Client: The target is an (S)-ureidoglycine aminohydrolase cupin domain-containing protein from Oceanospirillales: MSSTKIIDFKKSTVSPAVSVVDAERRISGAPEQSLQNIYAAESQKLLSGTWSSEIGKWSVDYSHRHEFCYLVHGHIVLTDEDGEESTFKAGDAFVIPVGFKGSWEVIEPVTKYYVIYNTP

The starting nanobody, numbered sequentially rather than by an antibody scheme, is: QVQLQESGGGLVQAGDSLRLSCAASGRDPSILVVGWFRQAPGKEREFVAGINIIENSTHYADFVKGRFTISRDNVKNTVYLQMNSLKPEDTAVYYCAAGSTLSPRLRVEKVDYWGQGTQVTVSS

Folding the sequences together gives this model.
């Protein structure tokens, strides 16, 4: 007999994947990033885990997903195509809706919890 | 545990197109990249194309030269390789591969799961 169990991030054995932001997307710096994709459901449509990044700035295009973010540590600025800035620090929550294009800037090294919903 | 099943291989003439499919079943949340390798007789398995299933970013081997396109259907959990302008030197067994790296440039030693392979034969 089996039942659905709670996924506790602190108990996860998923190894983090580490990479540097791709050169073609970099605006400043070459931040190393780490992703621990702890939970995947609905054929990878719903994803959740932790992510971290060093200081830097890079371009982003959210053409295929919505993303909920909660910042555990750090300080970031998101800038949209019109140049409008949104600043977030540890303890803040926000959603990046599908269609967002612009940049992510990490001012102080950041860790976030995320939930991603991939759109068709 | 993830199982990968390739389909779409076959015998075609030079200049033709084929679309390979890789259907994934099972679960492993650490898998972040899916890609294709190929192996011609007497040669080592070589990378063809990869896609990061979070960002949909892609990377292609230099020999592709814009002829192949990798894409993903998020609903069906299926990755495709569209192969256009096929040449006799593209003849090989094509393998789907999945790994736990962030880079869509998937390396053999980073592959956690392999498919069984599908034969592509391009006659002159």
């Amino acid at each position: 007999m089996s039942s659905t169990k709670i996924i506790d991030f602190k108990k996860s054995t998923v190894s983090p994947a580490v990479s540097v932001v791709d050169a073609e997307r970099r605006i400043s710096g070459a931040p190393e990033q780490s992703l621990q994709n702890i939970y995947a459901a609905e054929s990878q449509k719903l994803l959740s885990g932790t992510w971290s990044s060093e200081i830097g700035k890079w371009s982003v295009d959210y053409s295929h997903r919505h993303e909920f973010c909660y910042l555990v540590h750090g300080h970031i600025v998101l800038t949209d195509e019109d140049g409008e800035e949104s600043t977030f620090k540890a303890g803040d929550a926000f959603v990046i809706p599908v269609g967002f294009k612009g940049s992510w800037e990490v001012i102080e090294p950041v860790t976030k919890y995320y939930v991603i919903y991939n759109t068709p | 545990q993830v199982q990968l099943q390739e389909s779409g291989g076959g015998l075609v003439q030079a200049g033709d197109s084929l679309r390979l499919s890789c259907a994934a079943s099972g679960r492993d949340p650490s898998i972040l990249v899916v890609g294709w390798f190929r192996q011609a007789p007497g040669k080592e398995r070589e990378f063809v194309a990869g896609i990061n299933i979070i960002e949909n970013s892609t990377h292609y081997a230099d020999f592709v030269k814009g002829r192949f396109t990798i894409s993903r259907d998020n609903v069906k959990n299926t990755v495709y390789l569209q192969m256009n302008s096929l040449k006799p030197e593209d003849t090989a067994v094509y393998y789907c591969a999945a790994g736990s790296t962030l880079s869509p440039r998937l390396r053999v030693e980073k592959v956690d799961y392999w498919g069984q392979g599908t034969q592509v034969t391009v006659s002159s």

Consultant: Every structure and binding outcome here is a computed prediction, and nothing has been measured.

Client: Do the nanobody replacements S30T in CDR1 and E55Q in CDR2 together do anything to binding?

Consultant: Yes, they weaken predicted binding, so the starting design remains the current lead. Neither design has a reliable placement on the target, so contacts cannot explain the loss, and neither replacement can be blamed alone.

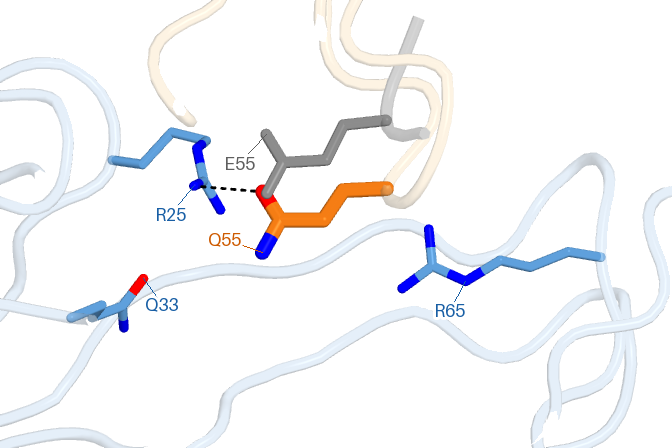
E55Q with target R25, Q33 and R65, showing the old side chain in gray, the new in orange and target residues in blue. In every panel, a dashed line is a polar contact in that particular model; the text follows the consensus of the predictions, so the two can differ.

Client: Does the T101E design lose affinity?

Consultant: No, predicted affinity is preserved. Adding a negative charge to CDR3 leaves the binding mode uncertain, and T101 stays.

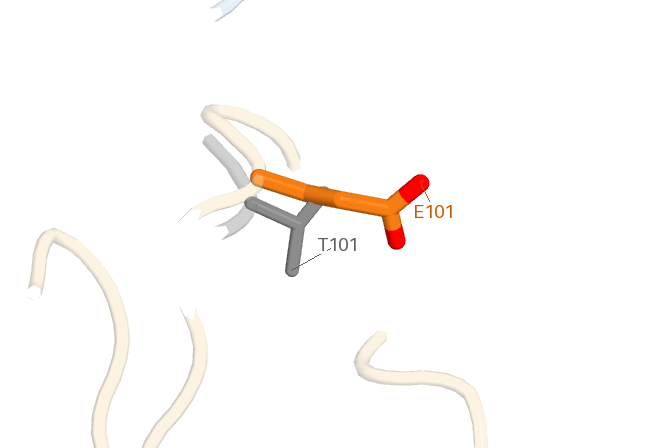
T101E, with no target residue near enough to draw.

Client: Suppose I introduce S30G. What happens to binding?

Consultant: Predicted binding stays put. Glycine allows CDR1 more flexibility, but no clear docking arrangement emerges, so S30 stays.

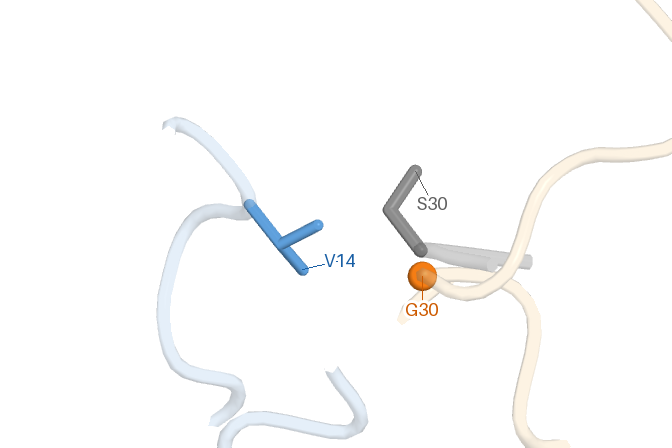
S30G with target V14.

Client: True or false: L32V would outperform the current lead.

Consultant: True, it is predicted to bind better and becomes the current lead. The nanobody now has a credible placement, with V32 in CDR1 against target A17 and L35. A compact hydrophobic side chain plausibly suits that nonpolar patch, though there are no reliable leucine contacts to compare.

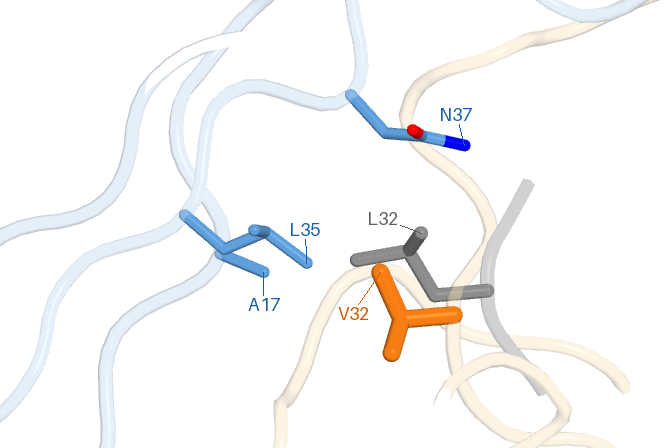
L32V with target A17, L35 and N37.

Client: Is I54Y enhancing, neutral or detrimental for affinity?

Consultant: Strongly detrimental in the prediction, so I54 stays. This CDR2 isoleucine rests against target L47, whereas the tyrosine design cannot be placed with confidence. The larger ring may fit poorly there.

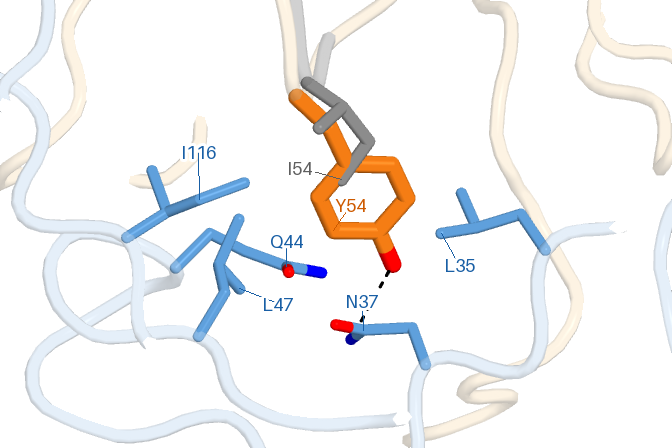
I54Y with target L35, N37, Q44, L47 and I116.

Client: Does combining P29I and N56W change binding at all?

Consultant: Yes, it strengthens predicted binding, and both join the current lead. In CDR1, P29 touches only target V14, while I29 also reaches N37, I38, Y39 and A40. In CDR2, W56 keeps asparagine's contact with target H64 and adds a hydrogen bond to target N118. Elsewhere, binder I54 and L102 gain contacts with target L35 and V18 respectively, and binder E55 gains a backbone hydrogen bond to target R65. The larger side chains probably cover more surface, but their contributions cannot be separated.

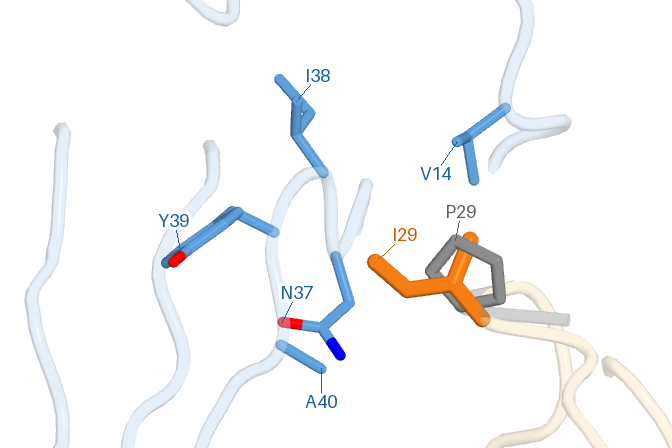
P29I with target V14, N37, I38, Y39 and A40.

Client: Does S57A cost any affinity?

Consultant: No, modelled affinity holds, and the current lead keeps S57. Serine and alanine both just graze target R25, suggesting that this CDR2 hydroxyl contributes little.

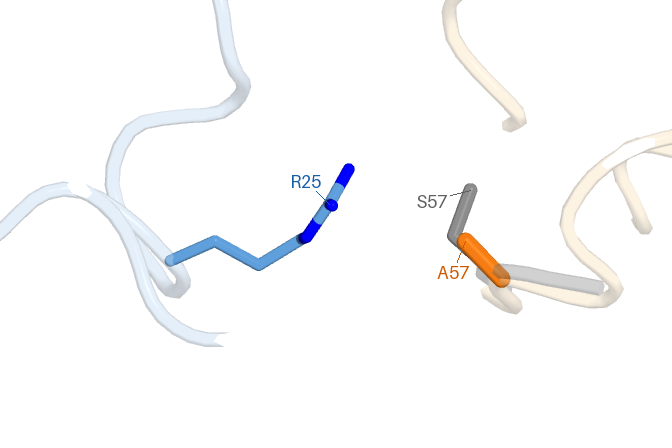
S57A with target R25.

Client: What happens if I introduce I29H and S30P?

Consultant: Predicted binding falls sharply, and neither is kept. Binder position 29 trades its broad packing for a backbone hydrogen bond to target Q44. P30 lies against target V14 and N37, where serine only brushes V14. Despite new hydrogen bonds elsewhere, binder I54, W56 and L102 lose their respective interactions with target L35, N118 and V18. Lost hydrophobic packing, a loop constrained by proline, or both could be responsible.

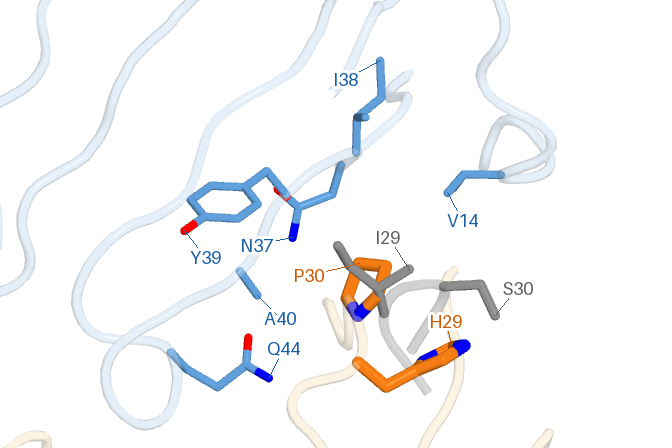
I29H and S30P with target V14, N37, I38, Y39, A40 and Q44.

Client: True or false: S103Q would beat the current lead.

Consultant: False, it is predicted to bind far worse, so S103 stays. This CDR3 serine hydrogen-bonds to target D22. Glutamine bonds to the backbone of target V20 instead, and binder I54 loses contact with target L35. The site seems to suit a short polar side chain.

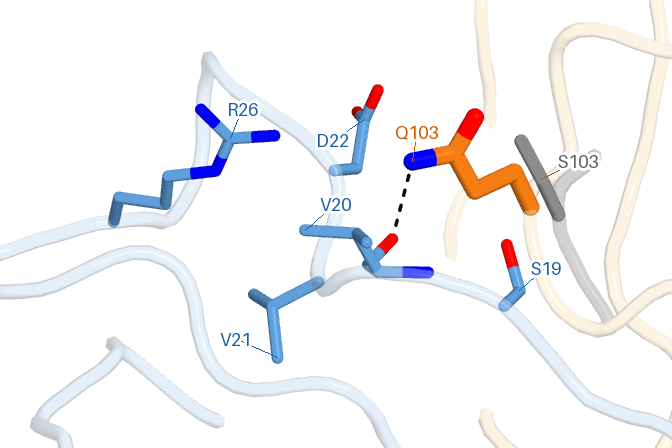
S103Q with target S19, V20, V21, D22 and R26.

Client: How would you classify L102R: enhancing, neutral or detrimental?

Consultant: Severely detrimental to computed affinity, so L102 stays. This CDR3 leucine nestles against two target strand segments, A17 to S19 and Q33 to L35. With arginine, the nanobody has no dependable placement. A long, charged side chain is probably hard to bury on that uncharged surface.

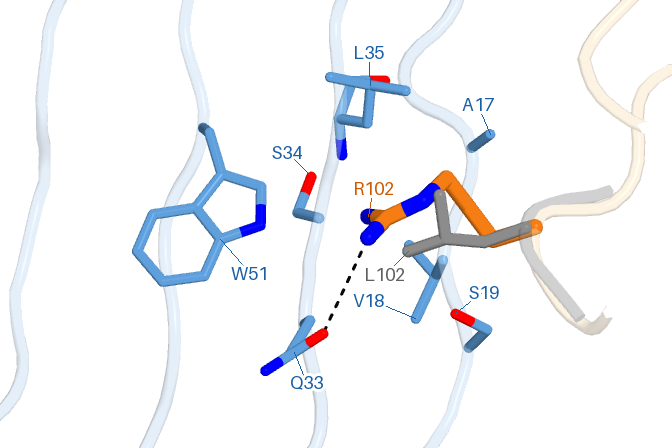
L102R with target A17, V18, S19, Q33, S34, L35 and W51.

Client: Does H59N make any difference?

Consultant: Yes, it improves predicted binding and enters the current lead. Histidine at this CDR2 position hardly reaches target E24, whereas asparagine hydrogen-bonds to target D22 and E24. Binder I54 also gains contact with target N37, and binder P104 with target D22. A small, neutral hydrogen-bond donor plausibly suits this acidic patch.

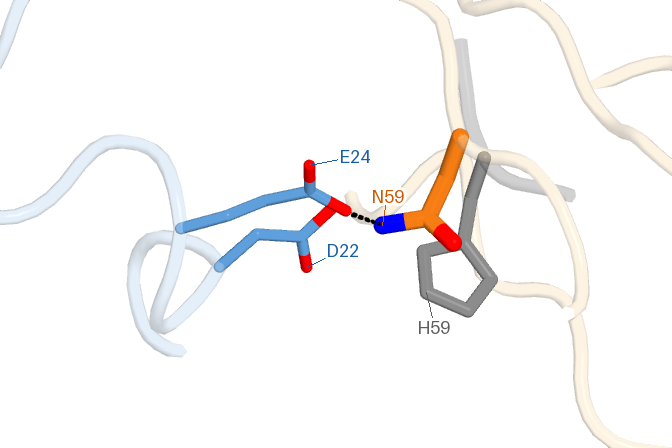
H59N with target D22 and E24.

Client: Does the I54Q design lose affinity?

Consultant: Yes, predicted affinity drops, so I54 stays. Glutamine still touches target L35 and L47, adds I116, and forms a hydrogen bond to N37 and a backbone one to R65. However, binder W56 and N59 lose their hydrogen bonds to the target. Burying a polar amide among hydrophobic residues may cost more than the new contacts return.

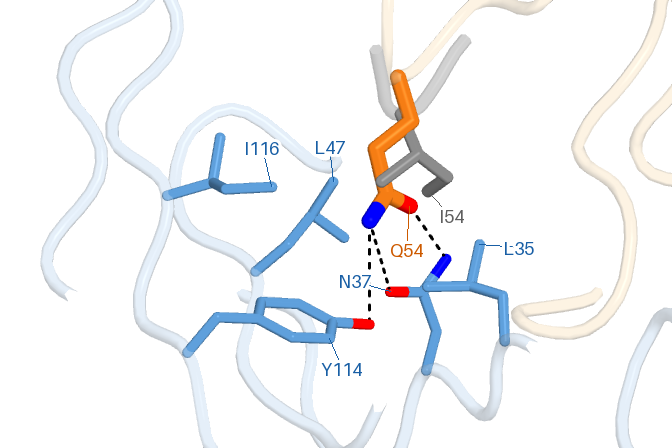
I54Q with target L35, N37, L47, Y114 and I116.

Client: Say I restore leucine with V32L. What happens?

Consultant: Expected binding stays about the same, and V32 is kept. Both side chains contact target L35, so valine's earlier advantage apparently depends on the surrounding sequence. Binder I29 loses target V14 and binder N59 loses its hydrogen bonds, suggesting that those interactions are not essential.

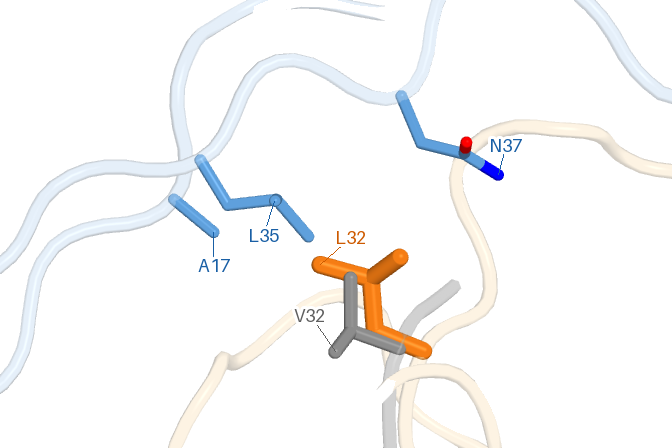
V32L with target A17, L35 and N37.

Client: True or false: I54Y, on this newer background, would outperform the current lead.

Consultant: False, its predicted binding is much worse, and I54 stays. Like isoleucine, tyrosine contacts target L35, N37 and L47, and it adds a hydrogen bond to N37 and a backbone one to R65. Binder N59 loses its hydrogen bonds, but that also happens with the neutral V32L. The contacts therefore do not explain so large a drop, though tyrosine's bulk or polarity may matter.

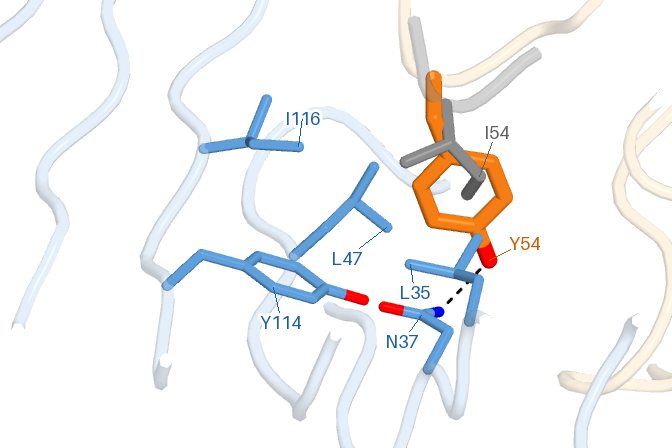
I54Y with target L35, N37, L47, Y114 and I116.

Client: Is the double reversion W56N and N59H enhancing, neutral or detrimental?

Consultant: Heavily detrimental to modelled affinity, so W56 and N59 stay. N56 still touches target H64 but loses both packing and hydrogen bonding with target N118. H59 bonds to target E24 but not D22. Binder I54, S57 and P104 also lose contacts. The result fits the earlier gains, without isolating either replacement.

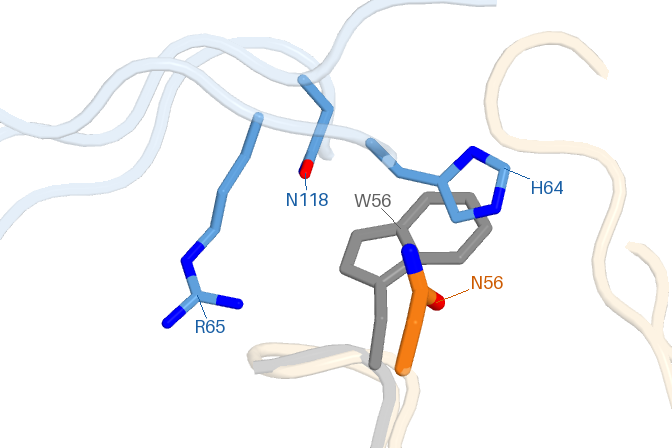
W56N with target H64, R65 and N118.

Client: Does N59D reduce affinity?

Consultant: Yes, predicted affinity falls steeply, and N59 stays. Aspartate gives up the hydrogen bonds to target D22 and E24 and puts a negative charge beside E24. Binder I54 also loses target N37. Since aspartate and asparagine are nearly the same size, charge repulsion is the likely cause.

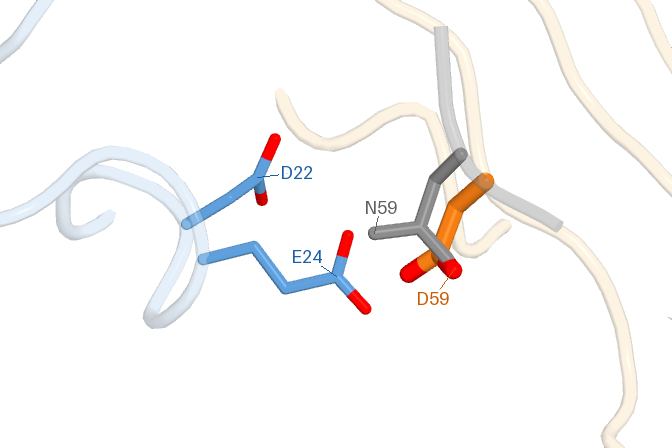
N59D with target D22 and E24.

Client: What happens to binding if I introduce E55D?

Consultant: Predicted binding increases, and this design becomes the current lead. The shorter CDR2 residue keeps the backbone hydrogen bond to target R65 but loses glutamate's salt bridge with target R25. Binder I29 also loses target V14, and binder N59 its bond to target E24. These losses leave the improvement unexplained.

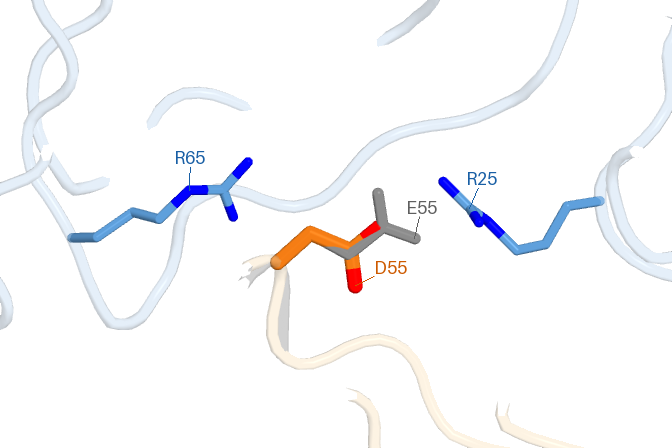
E55D with target R25 and R65.

Client: Which design is best overall?

Consultant: The one carrying P29I, L32V, E55D, N56W and H59N. It has a confidently modelled interface and is predicted to bind far better than the start. Its sequence is: QVQLQESGGGLVQAGDSLRLSCAASGRDISIVVVGWFRQAPGKEREFVAGINIIDWSTNYADFVKGRFTISRDNVKNTVYLQMNSLKPEDTAVYYCAAGSTLSPRLRVEKVDYWGQGTQVTVSS

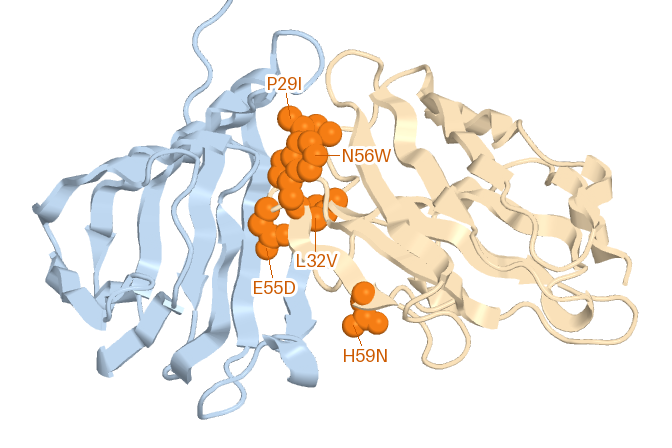
The final complex, with the target in pale blue, the nanobody in pale orange and side chains that differ from the start as orange spheres.

Client: What does this target want from a binder?

Consultant: The predictions favor aliphatic side chains against the target's strands: binder I29 on target N37 to A40, binder I54 on target L35 and N37, and binder L102 across target A17, V18 and Q33 to L35. Binder position 32 also meets target L35, taking valine or, in a later background, leucine.

Around that core, they favor binder W56 against target H64 and N118, although its replacement is never assessed alone, and small neutral donors, binder N59 and S103, facing target D22. Aspartate is preferred to glutamate at binder position 55. Binder S57 and P104 add packing on target R25 and D22 respectively, and the nanobody's framework K65 forms a salt bridge with target E24.

On the binder, the predictions argue against tyrosine or glutamine at 54, arginine at 102, glutamine at 103, a negative charge at 59, and histidine at 29 paired with proline at 30. Extra hydrogen bonds at one position do not by themselves signal better predicted binding.